Client: The target is cysteine dioxygenase type I from Actinomycetota: MSTVVAAPTPILEEEPSVVADLLPREGVLASGELQRLAATIAEQPERWSQLVQHDPARRHYELLHEDEHVTVWLICWSPGHDTGFHDHDTSSAGVAVAEGGIVDERLTAHGDPITTLLEPGRGTTIEPTEIHRVHHPGGEPTVSVHAYSPPLRRMGAYEVAPDGRLLRHAQPGEDGLEPVRSSH
The starting minibinder is: MTEIQKYKLINRVRELFYNGNSEKAKELIKEYIKSIKKEGSDEAFEEFKEEFNDGDEDFEEFMEELFEEL

Predicted structure:
């Protein structure tokens, strides 16, 4: 008999995440490591398929993993969903698509955004200095995996001011994954 | 400098600061700060300083000290 009533431990915060065994090492991960982690998770739907929900009004997202160095999110997209332009503050990111497709628009210093269709087998990385926008191009529902390191605590959201200047608004990372009005 | 170039620079400065590379962050931005102070109006400089206000007290203090130093 246990003398400590911790045998049925509160398990949600202490149990390994459904993807913890896939982390390549301890510590802060580089963007390439994050992309490979996201891709590996995307290829193993038995770990996350029970979490998939598609809501036409807004993205659905699930936290797959969080530790001191890494956060990983599952994001479920429907046609018309759009993040708006944002950055990930101090975090690097890796993105993989498990089902469907999403379009990554990456702002460049001198010209039009670079646009890339992400789909199963074709992901991307995002460095902290980069500003990008992700949207669902229409068609079938999409599931993607997004890994961040250091953990995604803050994001920058970008808007054009009435005078034409670009403005950045810092947002908490947890709340920043959901657009306020599904605009942009 | 375009607005996008400006924010990519600010984002790099922020990254360097949070990774413990404050001297590199200063070196990266100092000539641009000096240029804005020298070539811009007082109003333009105050608007530029506001671009670094993001609600993070540590970063904002770092930048405020740098603005005063330069």
């Amino acid at each position: 008999m246990s003398t400590v009533v911790a045998a049925p431990t509160p398990i949600l915060e202490e149990e390994p995440s459904v993807v913890a065994d896939l982390l390549p090492r301890e510590g802060v991960l580089a963007s390439g490591e994050l992309q490979r982690l996201a891709a590996t998770i995307a290829e193993q739907p038995e770990r996350w398929s029970q979490l998939v929900q598609h809501d036409p009004a807004r993205r659905h997202y699930e936290l797959l993993h969080e530790d001191e160095h890494v956060t990983v999110w599952l994001i479920c997209w429907s046609p018309g969903h759009d993040t708006g332009f944002h950055d990930h503050d101090t975090s690097s990111a890796g993105v993989a698509v498990a089902e469907g497709g999403i379009v990554d628009e990456r702002l460049t210093a001198h010209g039009d955004p670079i646009t890339t269709l992400l789909e199963p087998g074709r992901g991307t990385t995002i460095e902290p200095t980069e500003i990008h926008r992700v949207h669902h191009p229409g068609g079938e529902p999409t599931v993607s995996v997004h890994a961040y390191s250091p953990p995604l605590r803050r994001m920058g959201a970008y808007e054009v001011a009435p005078d034409g200047r670009l403005l950045r608004h810092a947002q908490p990372g947890e709340d920043g994954l959901e657009p306020v009005r599904s605009s942009h | 400098m375009t607005e996008i170039q400006k924010y990519k620079l600010i984002n790099r400065v922020r990254e360097l600061f949070y990774n413990g590379n404050s001297e590199k962050a200063k070196e990266l931005i100092k000539e641009y700060i000096k240029s804005i102070k020298k070539e811009g109006s007082d109003e333009a400089f105050e608007e530029f300083k506001e671009e670094f206000n993001d609600g993070d007290e540590d970063f904002e203090e770092f930048m405020e000290e740098l603005f005063e130093e330069l």

Consultant: All structures and binding changes here are computed, and none is confirmed by measurement.

Client: What happens with Y to I at position 7 and R to L at position 14?

Consultant: The binder's Y7 packs against target Y158 and L166 through R168, with backbone hydrogen bonds to L166 and R168. Its R14 pairs with target D89 and touches T90. Predicted binding is reduced. I7 keeps only the Y158 and L166 packing, and L14 loses the salt bridge, so either swap could be responsible.

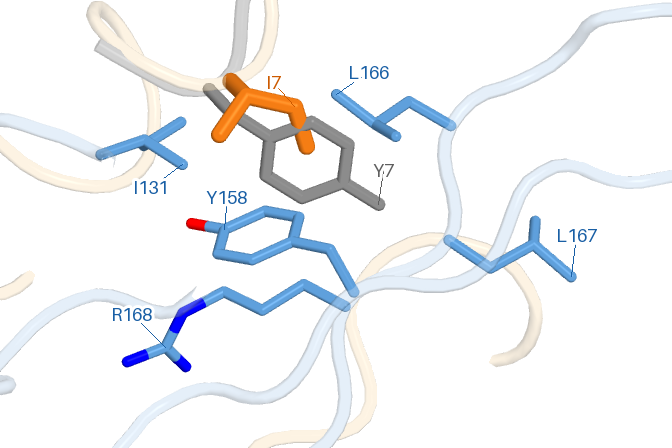
Y to I at position 7 beside target Y158 and L166, with the old side chain gray, the new one orange and target residues blue. In every panel, a dashed line is a polar contact in that particular model; the text goes by what most predictions agree on, which may be fewer bonds.

Client: And Y to G at position 7 with D to S at position 56?

Consultant: Along with Y7, this replaces the binder's D56, which rests against target R154. Predicted affinity decreases sharply, and no reliable bound structure emerges. Glycine offers no side chain and can loosen a helix, though the other swap may contribute.

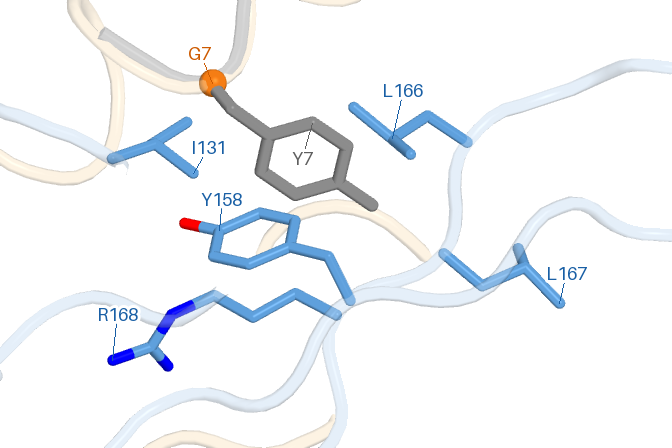
Y to G at position 7, overlaid on the earlier pose, near target Y158 and L166.

Client: What about R to A at position 14 alone?

Consultant: The arginine bridges to target D89, despite lying near the positive R154 and R168. The swap is strongly disfavored by the calculation, leaving the placement uncertain. Alanine probably lacks both the charge and the bulk useful here.

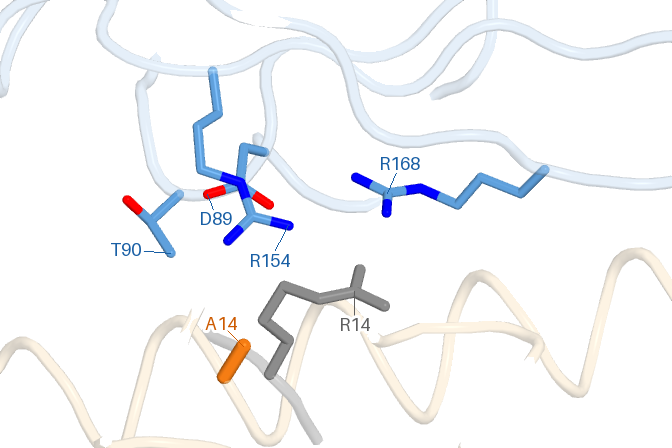
R to A at position 14, with target D89, T90, R154 and R168.

Client: Suppose we combine Y to K at position 7, E to S at position 15 and D to S at position 54?

Consultant: Besides Y7, this involves E15, against target P128, and D54, paired with target R154 but near the like-charged D89. Predicted binding is greatly reduced. K7 loses target L167 and R168, S15 only grazes P128, and S54 trades the salt bridge for a backbone bond to A170. The effects cannot be separated.

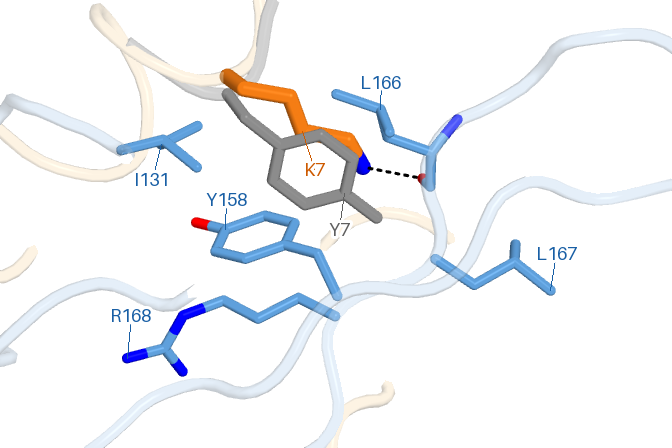
Y to K at position 7, near target Y158, L166 and R168.

Client: How does I to V at position 4 fare?

Consultant: The isoleucine sits against target L107. Predicted binding is improved, making this the working design. V4 touches target L107, T108 and A109, suggesting that the shorter branched side chain settles more closely against that loop.

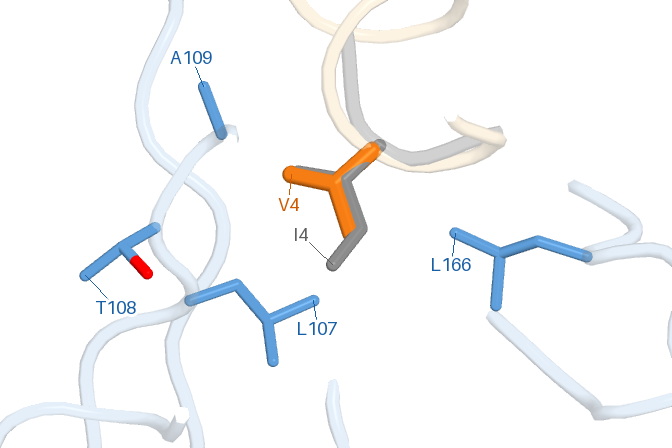
I to V at position 4, with target L107, T108 and A109.

Client: What of E to M at position 3 with Y to L at position 18?

Consultant: The binder's E3 lies along target R165 and L166, hydrogen bonding to the L166 backbone, while Y18 covers target T90. The pair is predicted to diminish binding. Both new residues still pack, but that hydrogen bond disappears, as does V4's contact with target T108. Losing an acid beside an arginine may also matter.

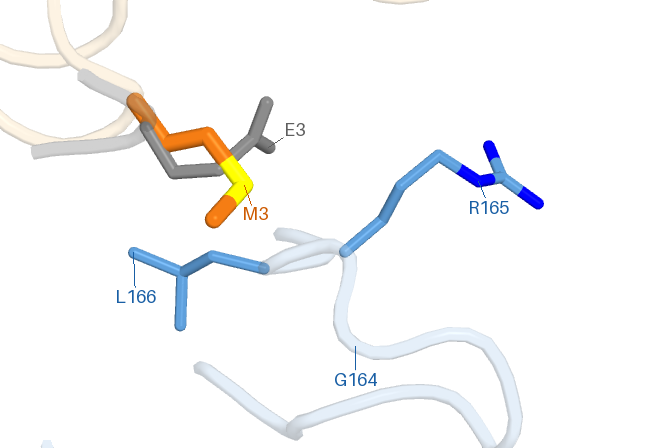
E to M at position 3, beside target R165 and L166.

Client: And T to K at position 2, V to A at position 4 and Y to L at position 18?

Consultant: T2 hydrogen bonds to the backbone of target A109, V4 fits the same loop, and Y18 meets target T90. Predicted affinity decreases steeply, with no dependable binding arrangement. Weakening two holds on one loop is a plausible cause, but no swap is isolated.

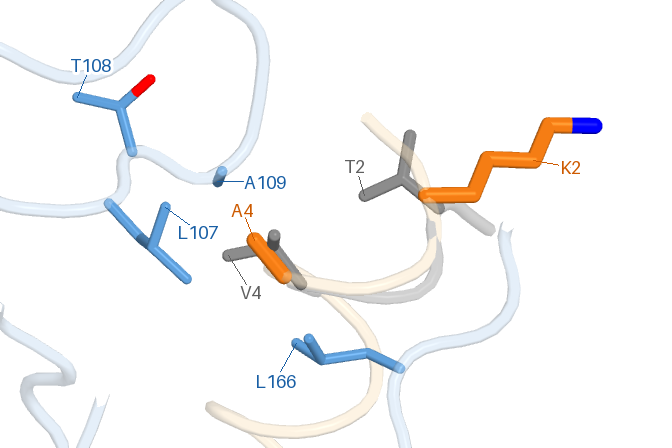
V to A at position 4 and T to K at position 2, near target L107, T108 and A109.

Client: What does Y to H at position 7 do?

Consultant: In the working design, Y7 touches target Y158, L166 and R168 and bonds to the L166 backbone. Histidine is favored by the calculation and is carried forward. It retains Y158, L166 and the hydrogen bond but adds nothing, so the contacts do not explain the gain. A smaller polar ring may simply fit better.

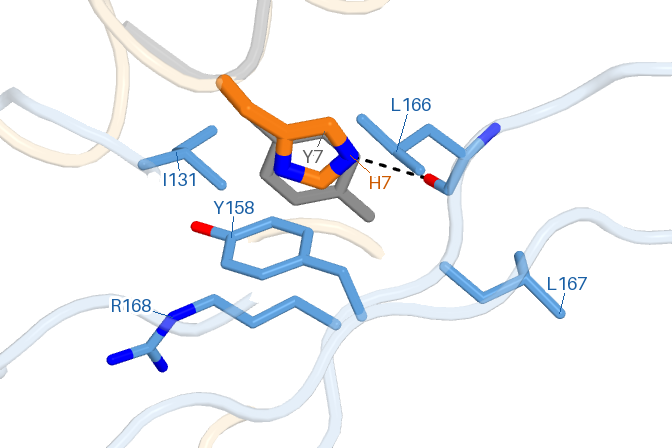
Y to H at position 7, with target Y158, L166 and R168.

Client: How about R to E at position 12?

Consultant: The binder's R12 leans on target T129. Predicted binding is reduced, although E12 keeps that contact and salt bridges appear elsewhere. Perhaps a negative charge sits poorly near the target's acidic E130.

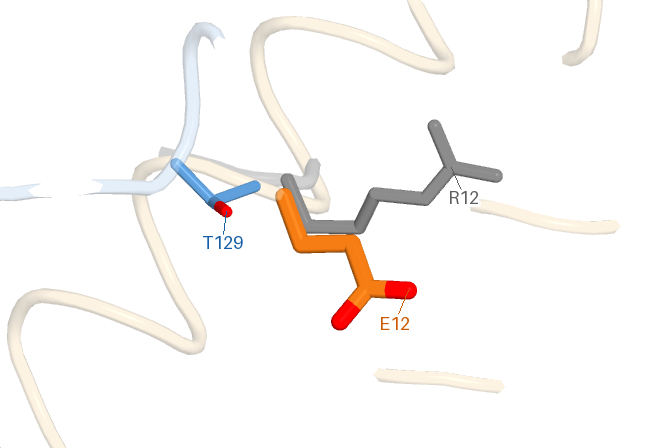
R to E at position 12, beside target T129.

Client: Take K to Q at position 8, Y to F at position 18 and M to I at position 63.

Consultant: K8 brushes target L107, T129 and E130, Y18 packs against target T90, and M63 makes no lasting contact. Predicted affinity increases, and all three join the working design. Q8 remains marginal, F18 still covers T90, and I63 has no stable partner on the target. The contacts reveal no clear cause.

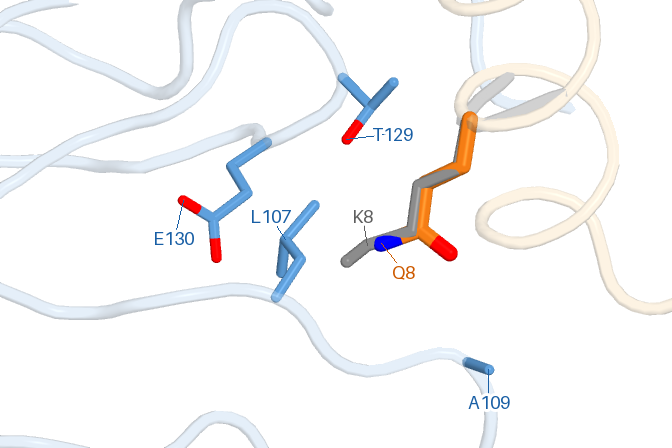
K to Q at position 8, near target L107, A109, T129 and E130.

Client: What about R to K at position 14?

Consultant: R14 still pairs with target D89 and touches T90. The swap is predicted to diminish binding greatly. K14 loses both contacts while staying near the positive target R168. Charge alone seems insufficient, and arginine's reach and broad hydrogen-bonding tip probably matter, though the milder drop with leucine in the earlier pair is unexplained.

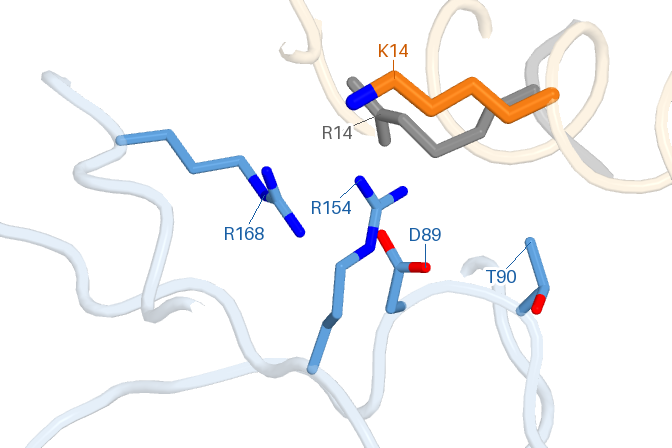
R to K at position 14, with target D89, T90 and R168.

Client: And R to K at position 12 with E to S at position 15?

Consultant: These touch target T129 and P128, respectively. Predicted binding is essentially unchanged, so the working design stays. K12 holds T129, while S15 hardly reaches P128. Position 12 may accept either positive residue, and E15's packing seems dispensable in this combination.

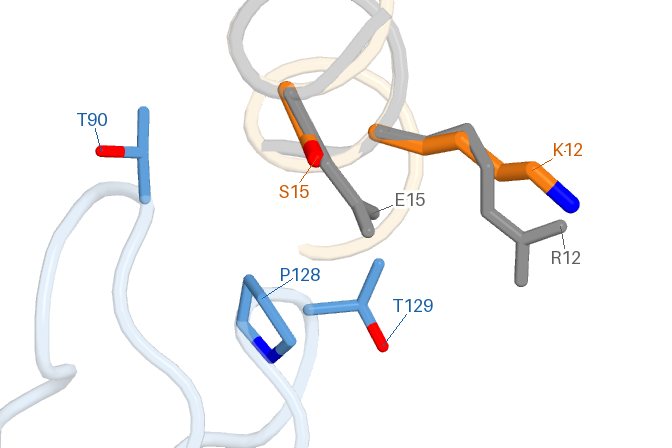
E to S at position 15 and R to K at position 12, near target P128 and T129.

Client: What follows from S to E at position 41 and D to S at position 54?

Consultant: S41 has no regular target contact. D54 makes a salt bridge and a backbone bond with target R154, but sits near the negative D89. The pair is predicted to boost binding, and both are kept. S54 retains the backbone bond, the binder's H7 gains target L167 and R168, and E41 adds no contact. Relieving repulsion may help, but serine at 54 also appeared in a disfavored combination and never appears alone.

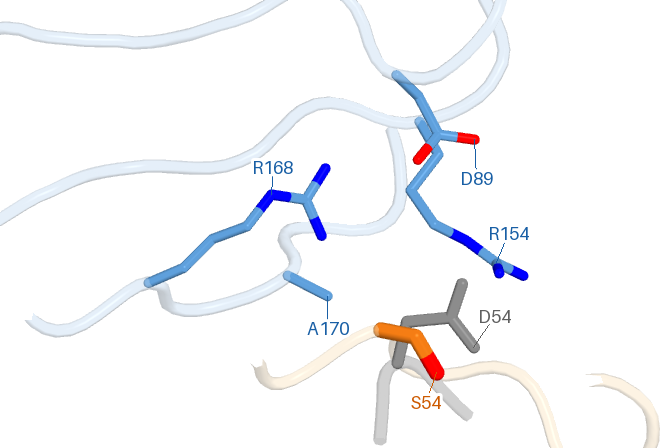
D to S at position 54, with target D89 and R154.

Client: How does Q to N at position 5 turn out?

Consultant: The binder's Q5 packs against target A109 and hydrogen bonds to H110. Predicted affinity decreases markedly, and the complex cannot be placed with confidence. Asparagine, one carbon shorter, probably cannot bring its amide to H110.

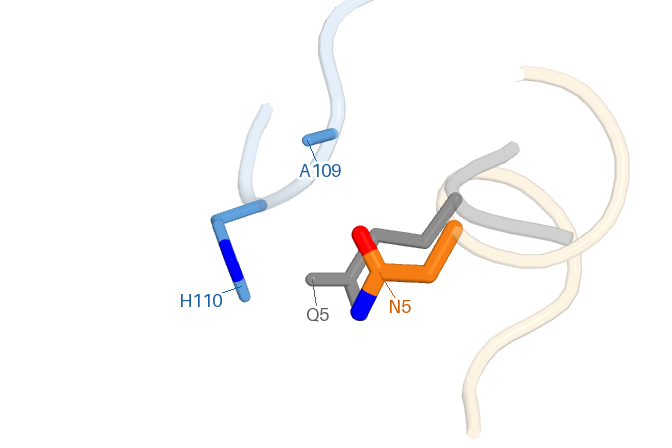
Q to N at position 5, overlaid on the earlier pose, with target A109 and H110.

Client: Consider H to F at position 7, N to T at position 11 and N to K at position 53.

Consultant: H7 packs along the target strands and bonds to L166. N11 hydrogen bonds to target D87 and Y158, and N53 grips target R168 through A170. The calculation strongly disfavors this set. F7 and T11 still pack but lose those hydrogen bonds, K53 keeps only one bond to R168, and R14 loses a salt bridge to target D87. The depleted polar network is the likely cost, with no single culprit established.

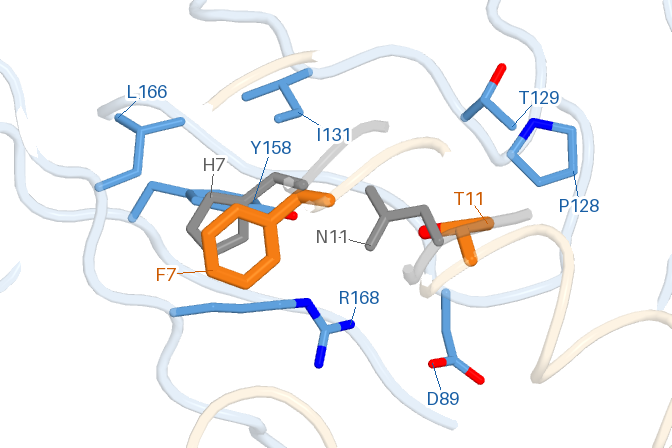
H to F at position 7 and N to T at position 11, near target P128, T129, Y158 and L166.

Client: What about E to N at position 51?

Consultant: E51 forms a salt bridge with target R165, packs against L167 and bonds backbone to backbone with R168. Predicted binding is reduced. N51 merely skims target L166, probably lacking the length and charge to hold this strand.

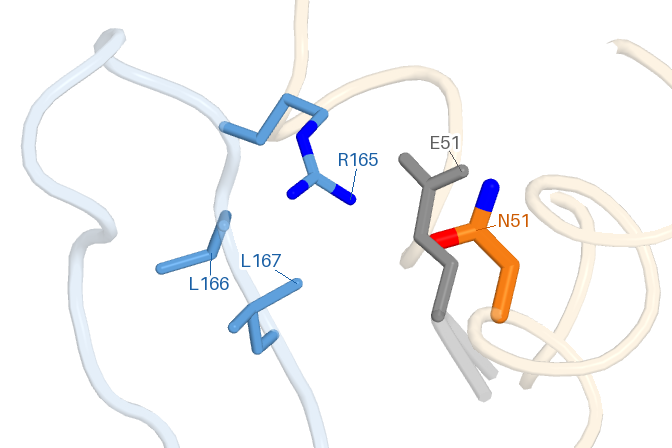
E to N at position 51, with target R165, L166 and L167.

Client: And F to M at position 18 with D to N at position 56?

Consultant: F18 rests on target T90, and D56 pairs with target R154. Predicted binding is heavily reduced. M18 still meets T90, but N56 loses its partner, and H7 and E51 shed packing on the target strand. The missing salt bridge is a reasonable suspect, though methionine may share the blame.

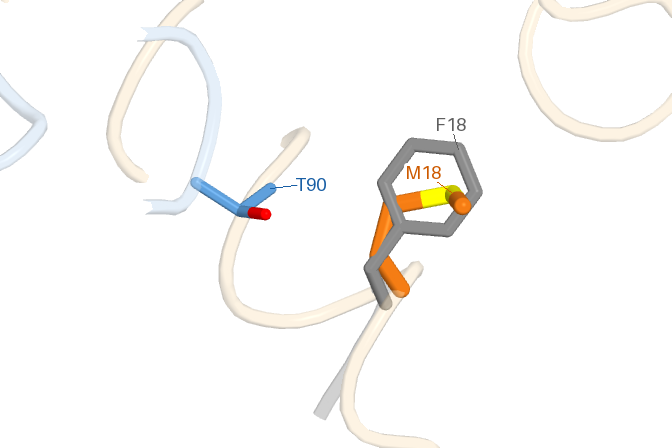
F to M at position 18, beside target T90.

Client: Which design comes out best, and what does this target want?

Consultant: The working design, whose predicted binding is greatly improved over the start, with a confidently modelled interface. It carries V4, H7, Q8, F18, E41, S54 and I63: MTEVQKHQLINRVRELFFNGNSEKAKELIKEYIKSIKKEGEDEAFEEFKEEFNSGDEDFEEFIEELFEEL

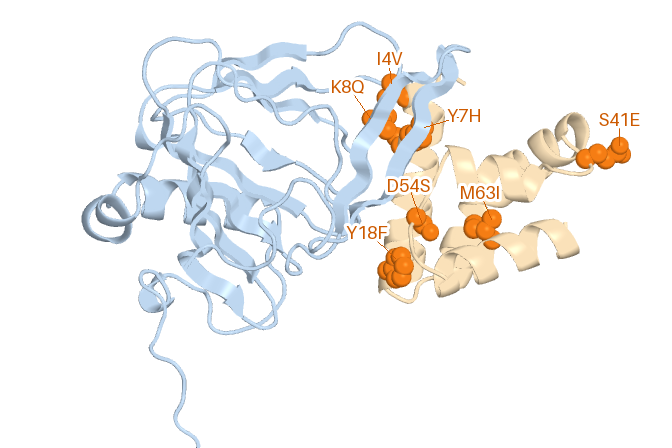
The final complex, with the target pale blue, the binder pale orange and side chains differing from the start as orange spheres.

The predictions favor a first helix with compact, branched V4 against target L107 through A109, long polar Q5 reaching H110, H7 against Y158 and L166, and R14 pairing with D87 and D89. Position 12 does better positive than negative, and acidic E51 suits target R165.

Combined swaps give weaker support for hydrogen-bonding T2, E3, N11 and N53, an aromatic ring at 18, neutral S54, and acidic D56 facing target R154. The calculation argues against stripping the side chains from 4 or 7, removing the acids facing the target's arginines at 51 and 56, and assuming that similar residues are interchangeable at 5 or 14.